The target is a bacterial DUF4406 domain-containing protein, possibly just one domain of it.

Target sequence: MENKMCYICSPYRGHVEDNVAYAKELTRVALDNGYAPVTPHLYLTQVLDESNPEQRKIGMAAGIEILKQCQYILIGSRKGLSEGMLDEIEEAYDAGLIELAITKHGLEKVYKGGQDEKVF

The binder is a nanobody, numbered sequentially along its chain: QVQLQESGGGLVQPGGSLRLSCAASGFTISTYDMGWFRQAPGKEREFVAASYSRYGATNYADSVKGRFTISTDNAKNTVYLQMNSLNSGDTAVYYCAANEAGGVRVYRPEYVAYWGQGTQVTVSS

The predicted pose of the binder on its target:
Amino acid sequence: MENKMCYICSPYRGHVEDNVAYAKELTRVALDNGYAPVTPHLYLTQVLDESNPEQRKIGMAAGIEILKQCQYILIGSRKGLSEGMLDEIEEAYDAGLIELAITKHGLEKVYKGGQDEKVF
Amino acid sequence: QVQLQESGGGLVQPGGSLRLSCAASGFTISTYDMGWFRQAPGKEREFVAASYSRYGATNYADSVKGRFTISTDNAKNTVYLQMNSLNSGDTAVYYCAANEAGGVRVYRPEYVAYWGQGTQVTVSS
Repeated sequence: MENKMCYICSPYRGHVEDNVAYAKELTRVALDNGYAPVTPHLYLTQVLDESNPEQRKIGMAAGIEILKQCQYILIGSRKGLSEGMLDEIEEAYDAGLIELAITKHGLEKVYKGGQDEKVF
Repeated sequence: QVQLQESGGGLVQPGGSLRLSCAASGFTISTYDMGWFRQAPGKEREFVAASYSRYGATNYADSVKGRFTISTDNAKNTVYLQMNSLNSGDTAVYYCAANEAGGVRVYRPEYVAYWGQGTQVTVSS
């Protein structure tokens, strides 16, 4: 079976309720398009205190390890790119994840990290 | 060959404004991430602002947020930094930065592929 794990990259800190709703929206889009979404900031934040700098570092490190196990990344840029998202995007690029984009036709592969030239 | 040429620096009073320009040649800025860094004497080069072409997004250092605005003019192949409400902490050499969009390769100096020569901004005390 092909790895269909898709890391959901979107903001959390700041307007948390709005950001959680956005993360849920992106997670549902991935599901509706046949991907297996992984959205750590929907559940790691239930056991970690994001306002504690040490716990935030633990959560970010865990998210990066999960990201490295995924084949795809869906980047929710509607609310801008937070510093945490920038770090995740760089890790996804270096690990060779395939970026998915929301289009009028659903989810489309738009970029593969680690390539000298685009493959799509 | 990629070249970045900054202009618009100079001496300005506290509270004043400047607009920096970075003219790019050898590539089309609409396919690149573009950014601004600055370096004060004796300090490391630090991130100021970036425009990420793939995501249609911008990002700013906390110290300049709300005061500085990055923008682009694709027809002129030029990126700008509008700097308002300047203070002495903004005194530095400002550098244009570029990398082909593949990650977000202009928010940390070690990721930057191309640098301009720099333009001095001095805010008098």

The site centres on a target helix bearing acidic D87, E90 and D94 and hydrophobic L86 and I89. Nearby are L81 in a loop, and I75 and E99 in strands. All structures and binding changes here come from computation, not from lab measurement. Each candidate mutates the running best, initially the starting nanobody, and is compared with it.

## Candidate 1: Y55H

Problem: Does Y55H improve predicted binding?

Solution: No, a large regression is predicted. In CDR2, the binder's Y55 rests against target I75, L81 and E99 and hydrogen-bonds to E99. The histidine variant has no reliable pose. Its shorter, more polar side chain probably cannot both cover the hydrophobic pair and reach the acid.

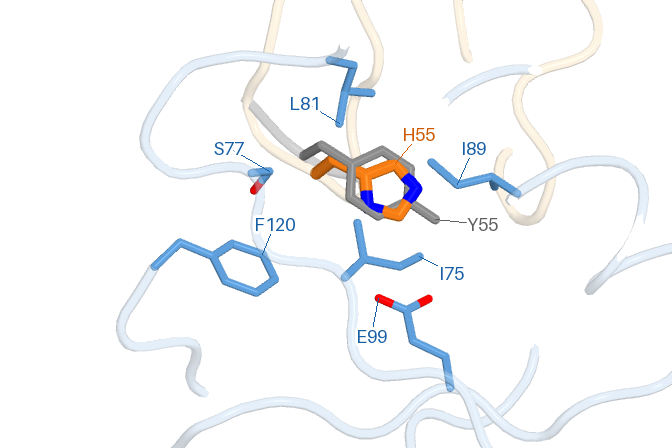
Y55H near target I75, L81 and E99, with the old side chain gray, the new one orange and target residues blue. Only one of the repeated predictions is pictured each time, with dashes for its possible hydrogen bonds; a bond that most other predictions lack is treated as absent in the text.

## Candidate 2: A57D+V104Y

Problem: Suppose A57D+V104Y were present. Would the nanobody be a poorer binder?

Solution: Yes, a far poorer one in the prediction. Binder A57 touches target L81, while V104 in CDR3 nestles against L86, I89 and E90, its backbone hydrogen-bonding to E90. No convincing complex forms. Either charge beside a leucine or bulk against the helix could be responsible.

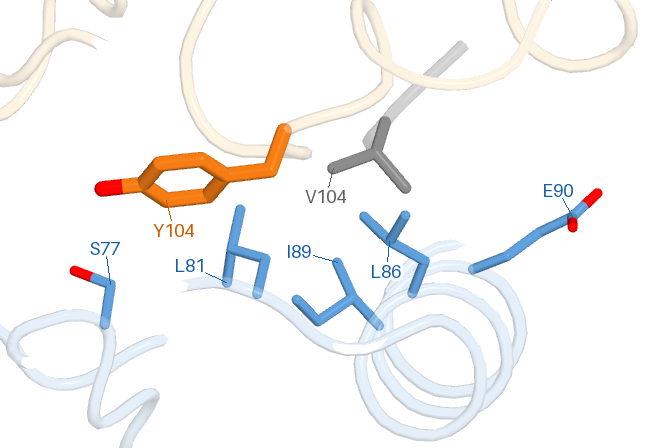
V104Y near target L86, I89 and E90.

## Candidate 3: Y107I

Problem: Should we worry that Y107I might harm binding?

Solution: Probably, as predicted binding seems to worsen. Binder Y107, in CDR3, lies against target L86 and E90 and hydrogen-bonds to D87. Isoleucine only grazes E90, and the nanobody shifts, suggesting that hydrophobicity alone cannot replace tyrosine's reach and polar tip.

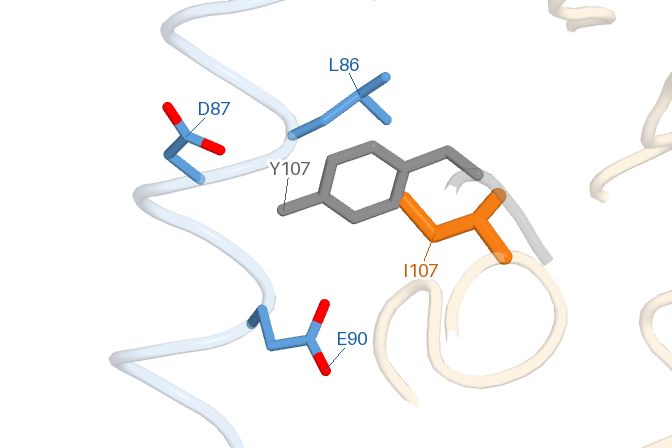
Y107I near target L86, D87 and E90.

## Candidate 4: Y107F

Problem: Is Y107F tolerated without loss of affinity?

Solution: No, predicted affinity falls sharply. Phenylalanine keeps the ring but lacks the hydroxyl that bonds to target D87, and the binder's placement becomes uncertain. The hydroxyl appears to matter on this acidic surface.

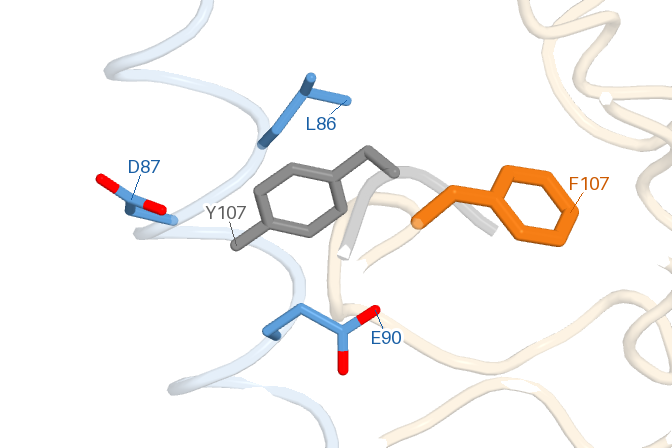
Y107F, laid onto the earlier design's pose, near target L86, D87 and E90.

## Candidate 5: R54K

Problem: Does R54K represent an improvement in binding?

Solution: No, it is a predicted regression. Binder R54, in CDR2, forms a salt bridge with target E99 and leans on target Y111. Lysine keeps the charge but yields no dependable pose, so arginine's length and flat guanidinium group may be needed.

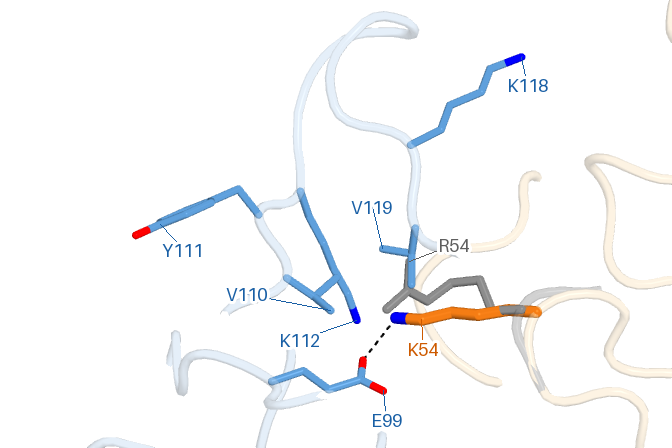
R54K near target E99, V110 and Y111.

## Candidate 6: Y55R+Y111H

Problem: With Y55R+Y111H, would the nanobody bind more poorly?

Solution: Yes, predicted binding is much poorer. The pair replaces the ring beside target I75, L81 and E99, along with the binder's own Y111, a CDR3 residue touching target E90. No pose is trustworthy. Losing Y55 is a plausible cause, given Y55H, but neither mutation is tested alone.

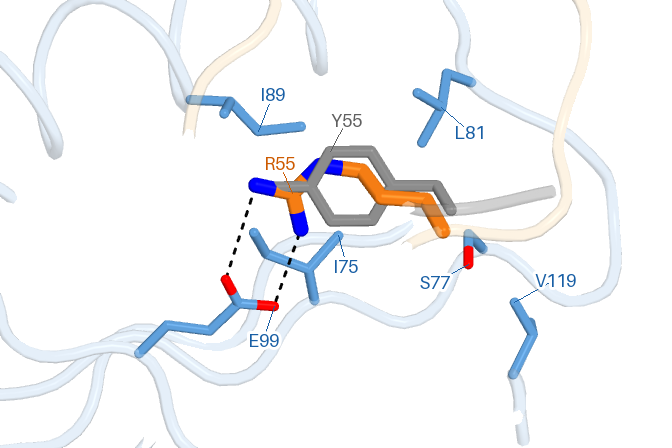
Y55R near target I75, L81 and E99.

## Candidate 7: V104W

Problem: Is there reason to fear that V104W will wreck binding?

Solution: Yes, binding is predicted to worsen greatly. Valine fits against target L86, I89 and E90, whereas tryptophan leaves no credible docking arrangement. The space probably cannot hold a large ring, which would also fit the earlier candidate containing V104Y.

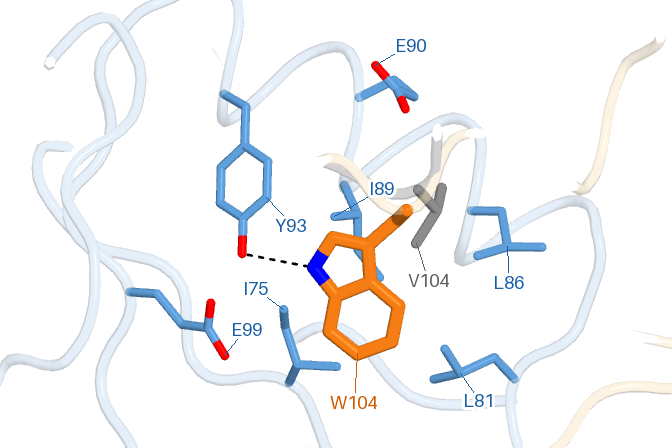
V104W near target L86, I89 and E90.

## Candidate 8: Y111R

Problem: Can the binder take Y111R without losing affinity?

Solution: Yes, and predicted affinity even improves. Arginine keeps tyrosine's contact with target E90 and adds salt bridges to E90 and D94, neighbours on one helix face. This charge pairing apparently outweighs the lost contact between binder R105 and target Y93. Y111R joins the running best.

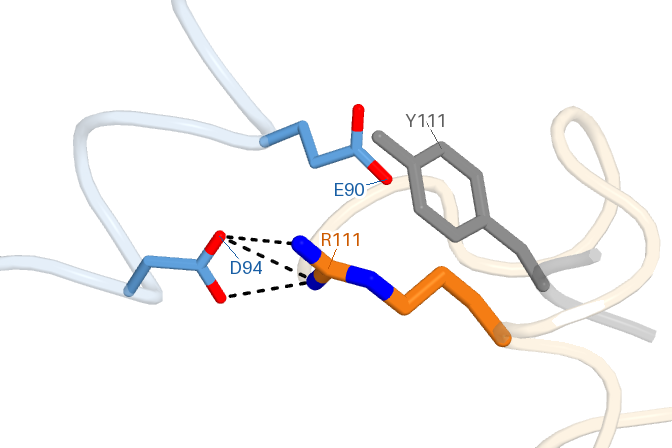
Binder Y111R near target E90 and D94.

## Candidate 9: Y107E+R111N

Problem: Is Y107E+R111N an improvement?

Solution: No, the prediction shows a severe regression. In the running best, binder Y107 touches target L86, though it no longer bonds to D87, and R111 pairs with E90 and D94. The variant has no well-defined pose. Adding an acid and removing a base could each hurt against this acidic helix.

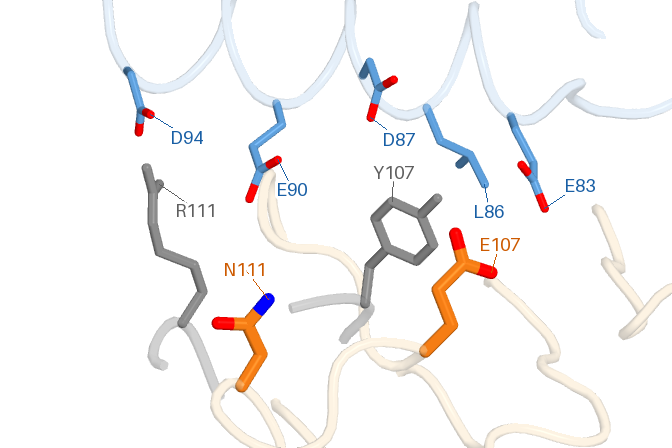
Y107E+R111N near target E83, L86, D87, E90 and D94.

## Candidate 10: Y52W

Problem: Suppose the binder carried Y52W. Would it be a poorer binder?

Solution: No, it is predicted to be a better one. In CDR2, tryptophan contacts target L81 and L86 just as tyrosine does, and its broader ring may cover them more fully. Binder R54 also regains its starting contact with target Y111. Y52W is carried forward alongside Y111R.

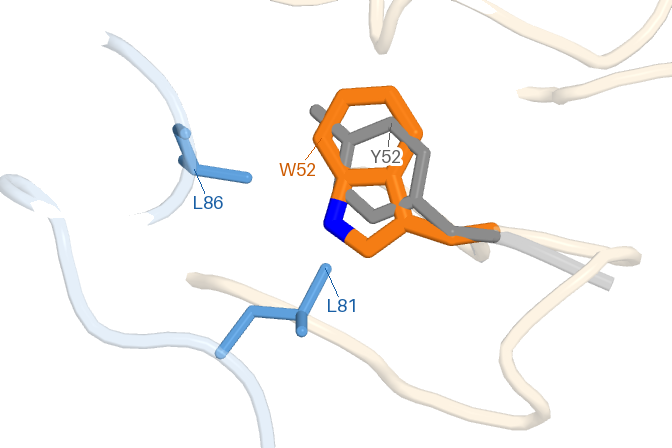
Y52W near target L81 and L86.

## Candidate 11: Y107T

Problem: Is Y107T cause for concern?

Solution: Yes, predicted binding is far weaker. Tyrosine reaches target L86, but threonine makes no lasting contact and the pose moves. Binder R105 and R108 lose salt bridges to D94 and D87 respectively, and R54 loses a hydrogen bond the running best makes to target Y93. A hydroxyl on a short side chain seems insufficient.

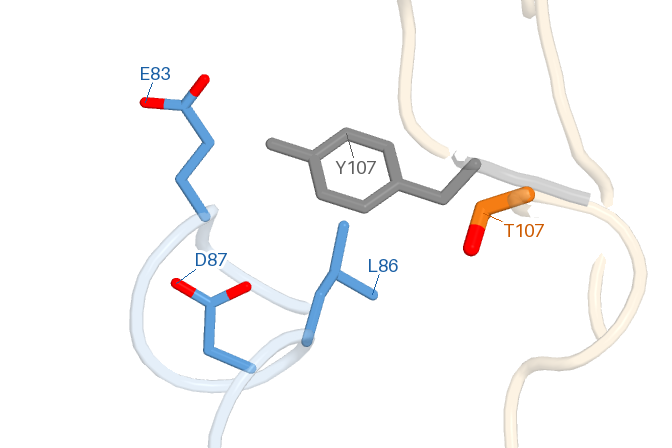
Y107T near target E83, L86 and D87.

## Candidate 12: R111K

Problem: Is affinity preserved with R111K?

Solution: No, some predicted affinity is lost. Lysine keeps the salt bridge to target D94 but gives up E90. Binder R54 also lets go of target Y93, and binder N59 of L86. Arginine's broad charged group seems better able to span both acids.

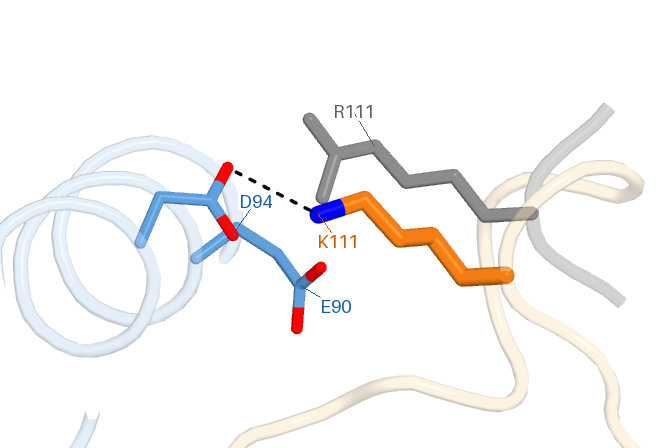
R111K near target E90 and D94.

## Candidate 13: N59F

Problem: Does N59F make for better binding?

Solution: No, predicted binding declines. Binder N59, in CDR2, touches target L86 and hydrogen-bonds to the backbone of L81. Phenylalanine contacts E83 and L86 but cannot make that bond. Binder Y55 gains a hydrogen bond to target Y93, while R54 loses target Y93 and Y111, and R105 loses D94. The polar link to the loop may be worth more than added bulk.

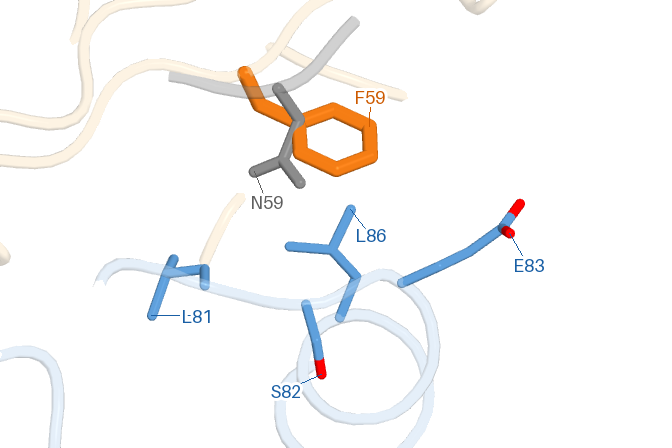
N59F near target L81, S82, E83 and L86.

## Candidate 14: Y107D

Problem: Would Y107D leave the nanobody a poorer binder?

Solution: Yes, a poorer one by prediction. Aspartate gives up target L86 and sits near the like-charged E83. Binder N59 and V104 also lose L86. Binder R105 picks up L86 and salt bridges to E83 and D87, and binder D62 moves clear of E83, but these changes apparently fall short of replacing tyrosine.

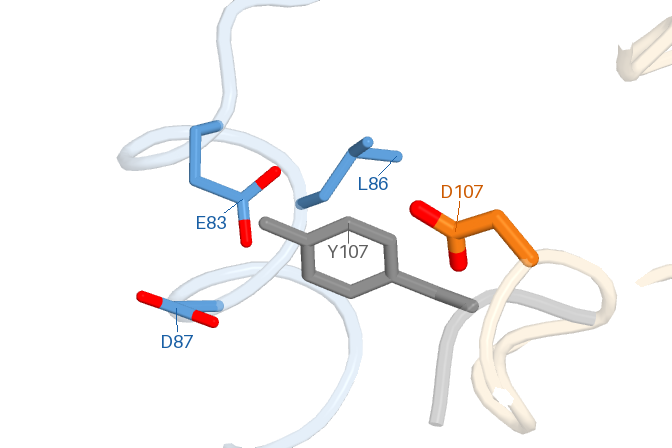
Y107D near target E83, L86 and D87.

## Candidate 15: T31S+G102R

Problem: Should we worry about T31S+G102R?

Solution: No, the pair is predicted to enhance binding. Binder position 31, in CDR1, makes no steady contact with either side chain. In CDR3, G102 only brushes target Y93, whereas arginine lies against target Y111 and forms a salt bridge with E117. Binder A57 gains target G80, while R54 loses its bond to Y93 and R105 its bridge to D94. The contacts point toward G102R, but neither mutation is tested alone. Both are kept.

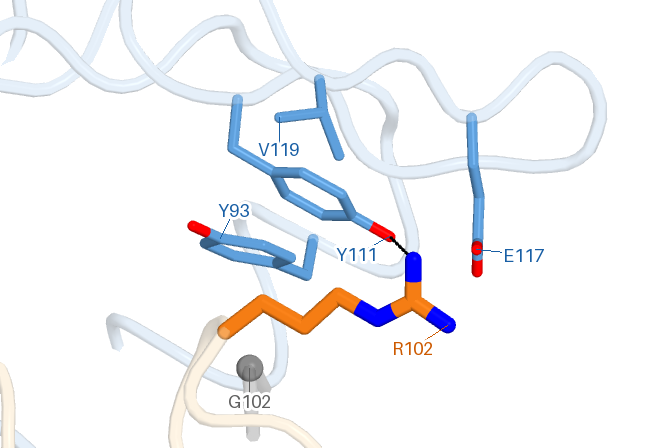
G102R near target Y93, Y111, E117 and V119.

## The resulting design

The overall best carries T31S+Y52W+G102R+Y111R. It has a confidently modelled interface and is predicted to bind far better than the start.

Final sequence: QVQLQESGGGLVQPGGSLRLSCAASGFTISSYDMGWFRQAPGKEREFVAASWSRYGATNYADSVKGRFTISTDNAKNTVYLQMNSLNSGDTAVYYCAANEARGVRVYRPERVAYWGQGTQVTVSS

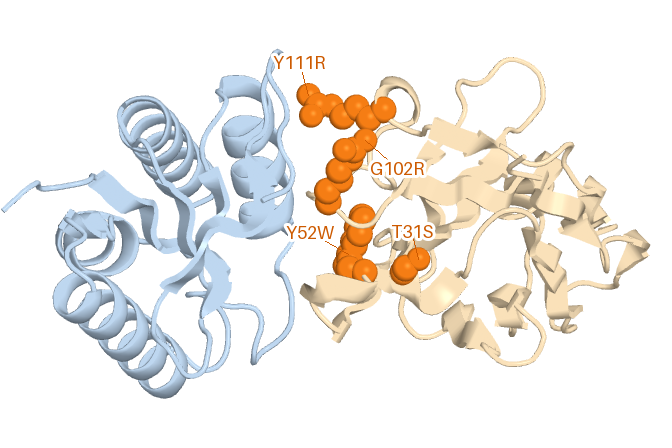
The final complex, with the target pale blue, the binder pale orange and side chains that differ from the start as orange spheres.

## What this target wants

The predictions favor a binder that covers the target's hydrophobic patch and meets the surrounding acids with arginines. On the patch, they favor binder W52 over target L81 and L86, Y55 against I75 and L81 with a hydrogen bond to E99, and compact V104 against L86 and I89. Binder N59 supplies a hydrogen bond to the L81 backbone. Position 107, against L86 and E90, prefers tyrosine to every replacement tried, although its starting bond to D87 does not persist.

Among the charges, binder R54 pairs with target E99, R108 with D87 and E90, R111 with E90 and D94, and R102 and R105 with E117. The predictions argue against lysine at binder positions 54 and 111, histidine at 55, phenylalanine at 59, a large ring at 104, and trading Y107 for anything smaller or acidic.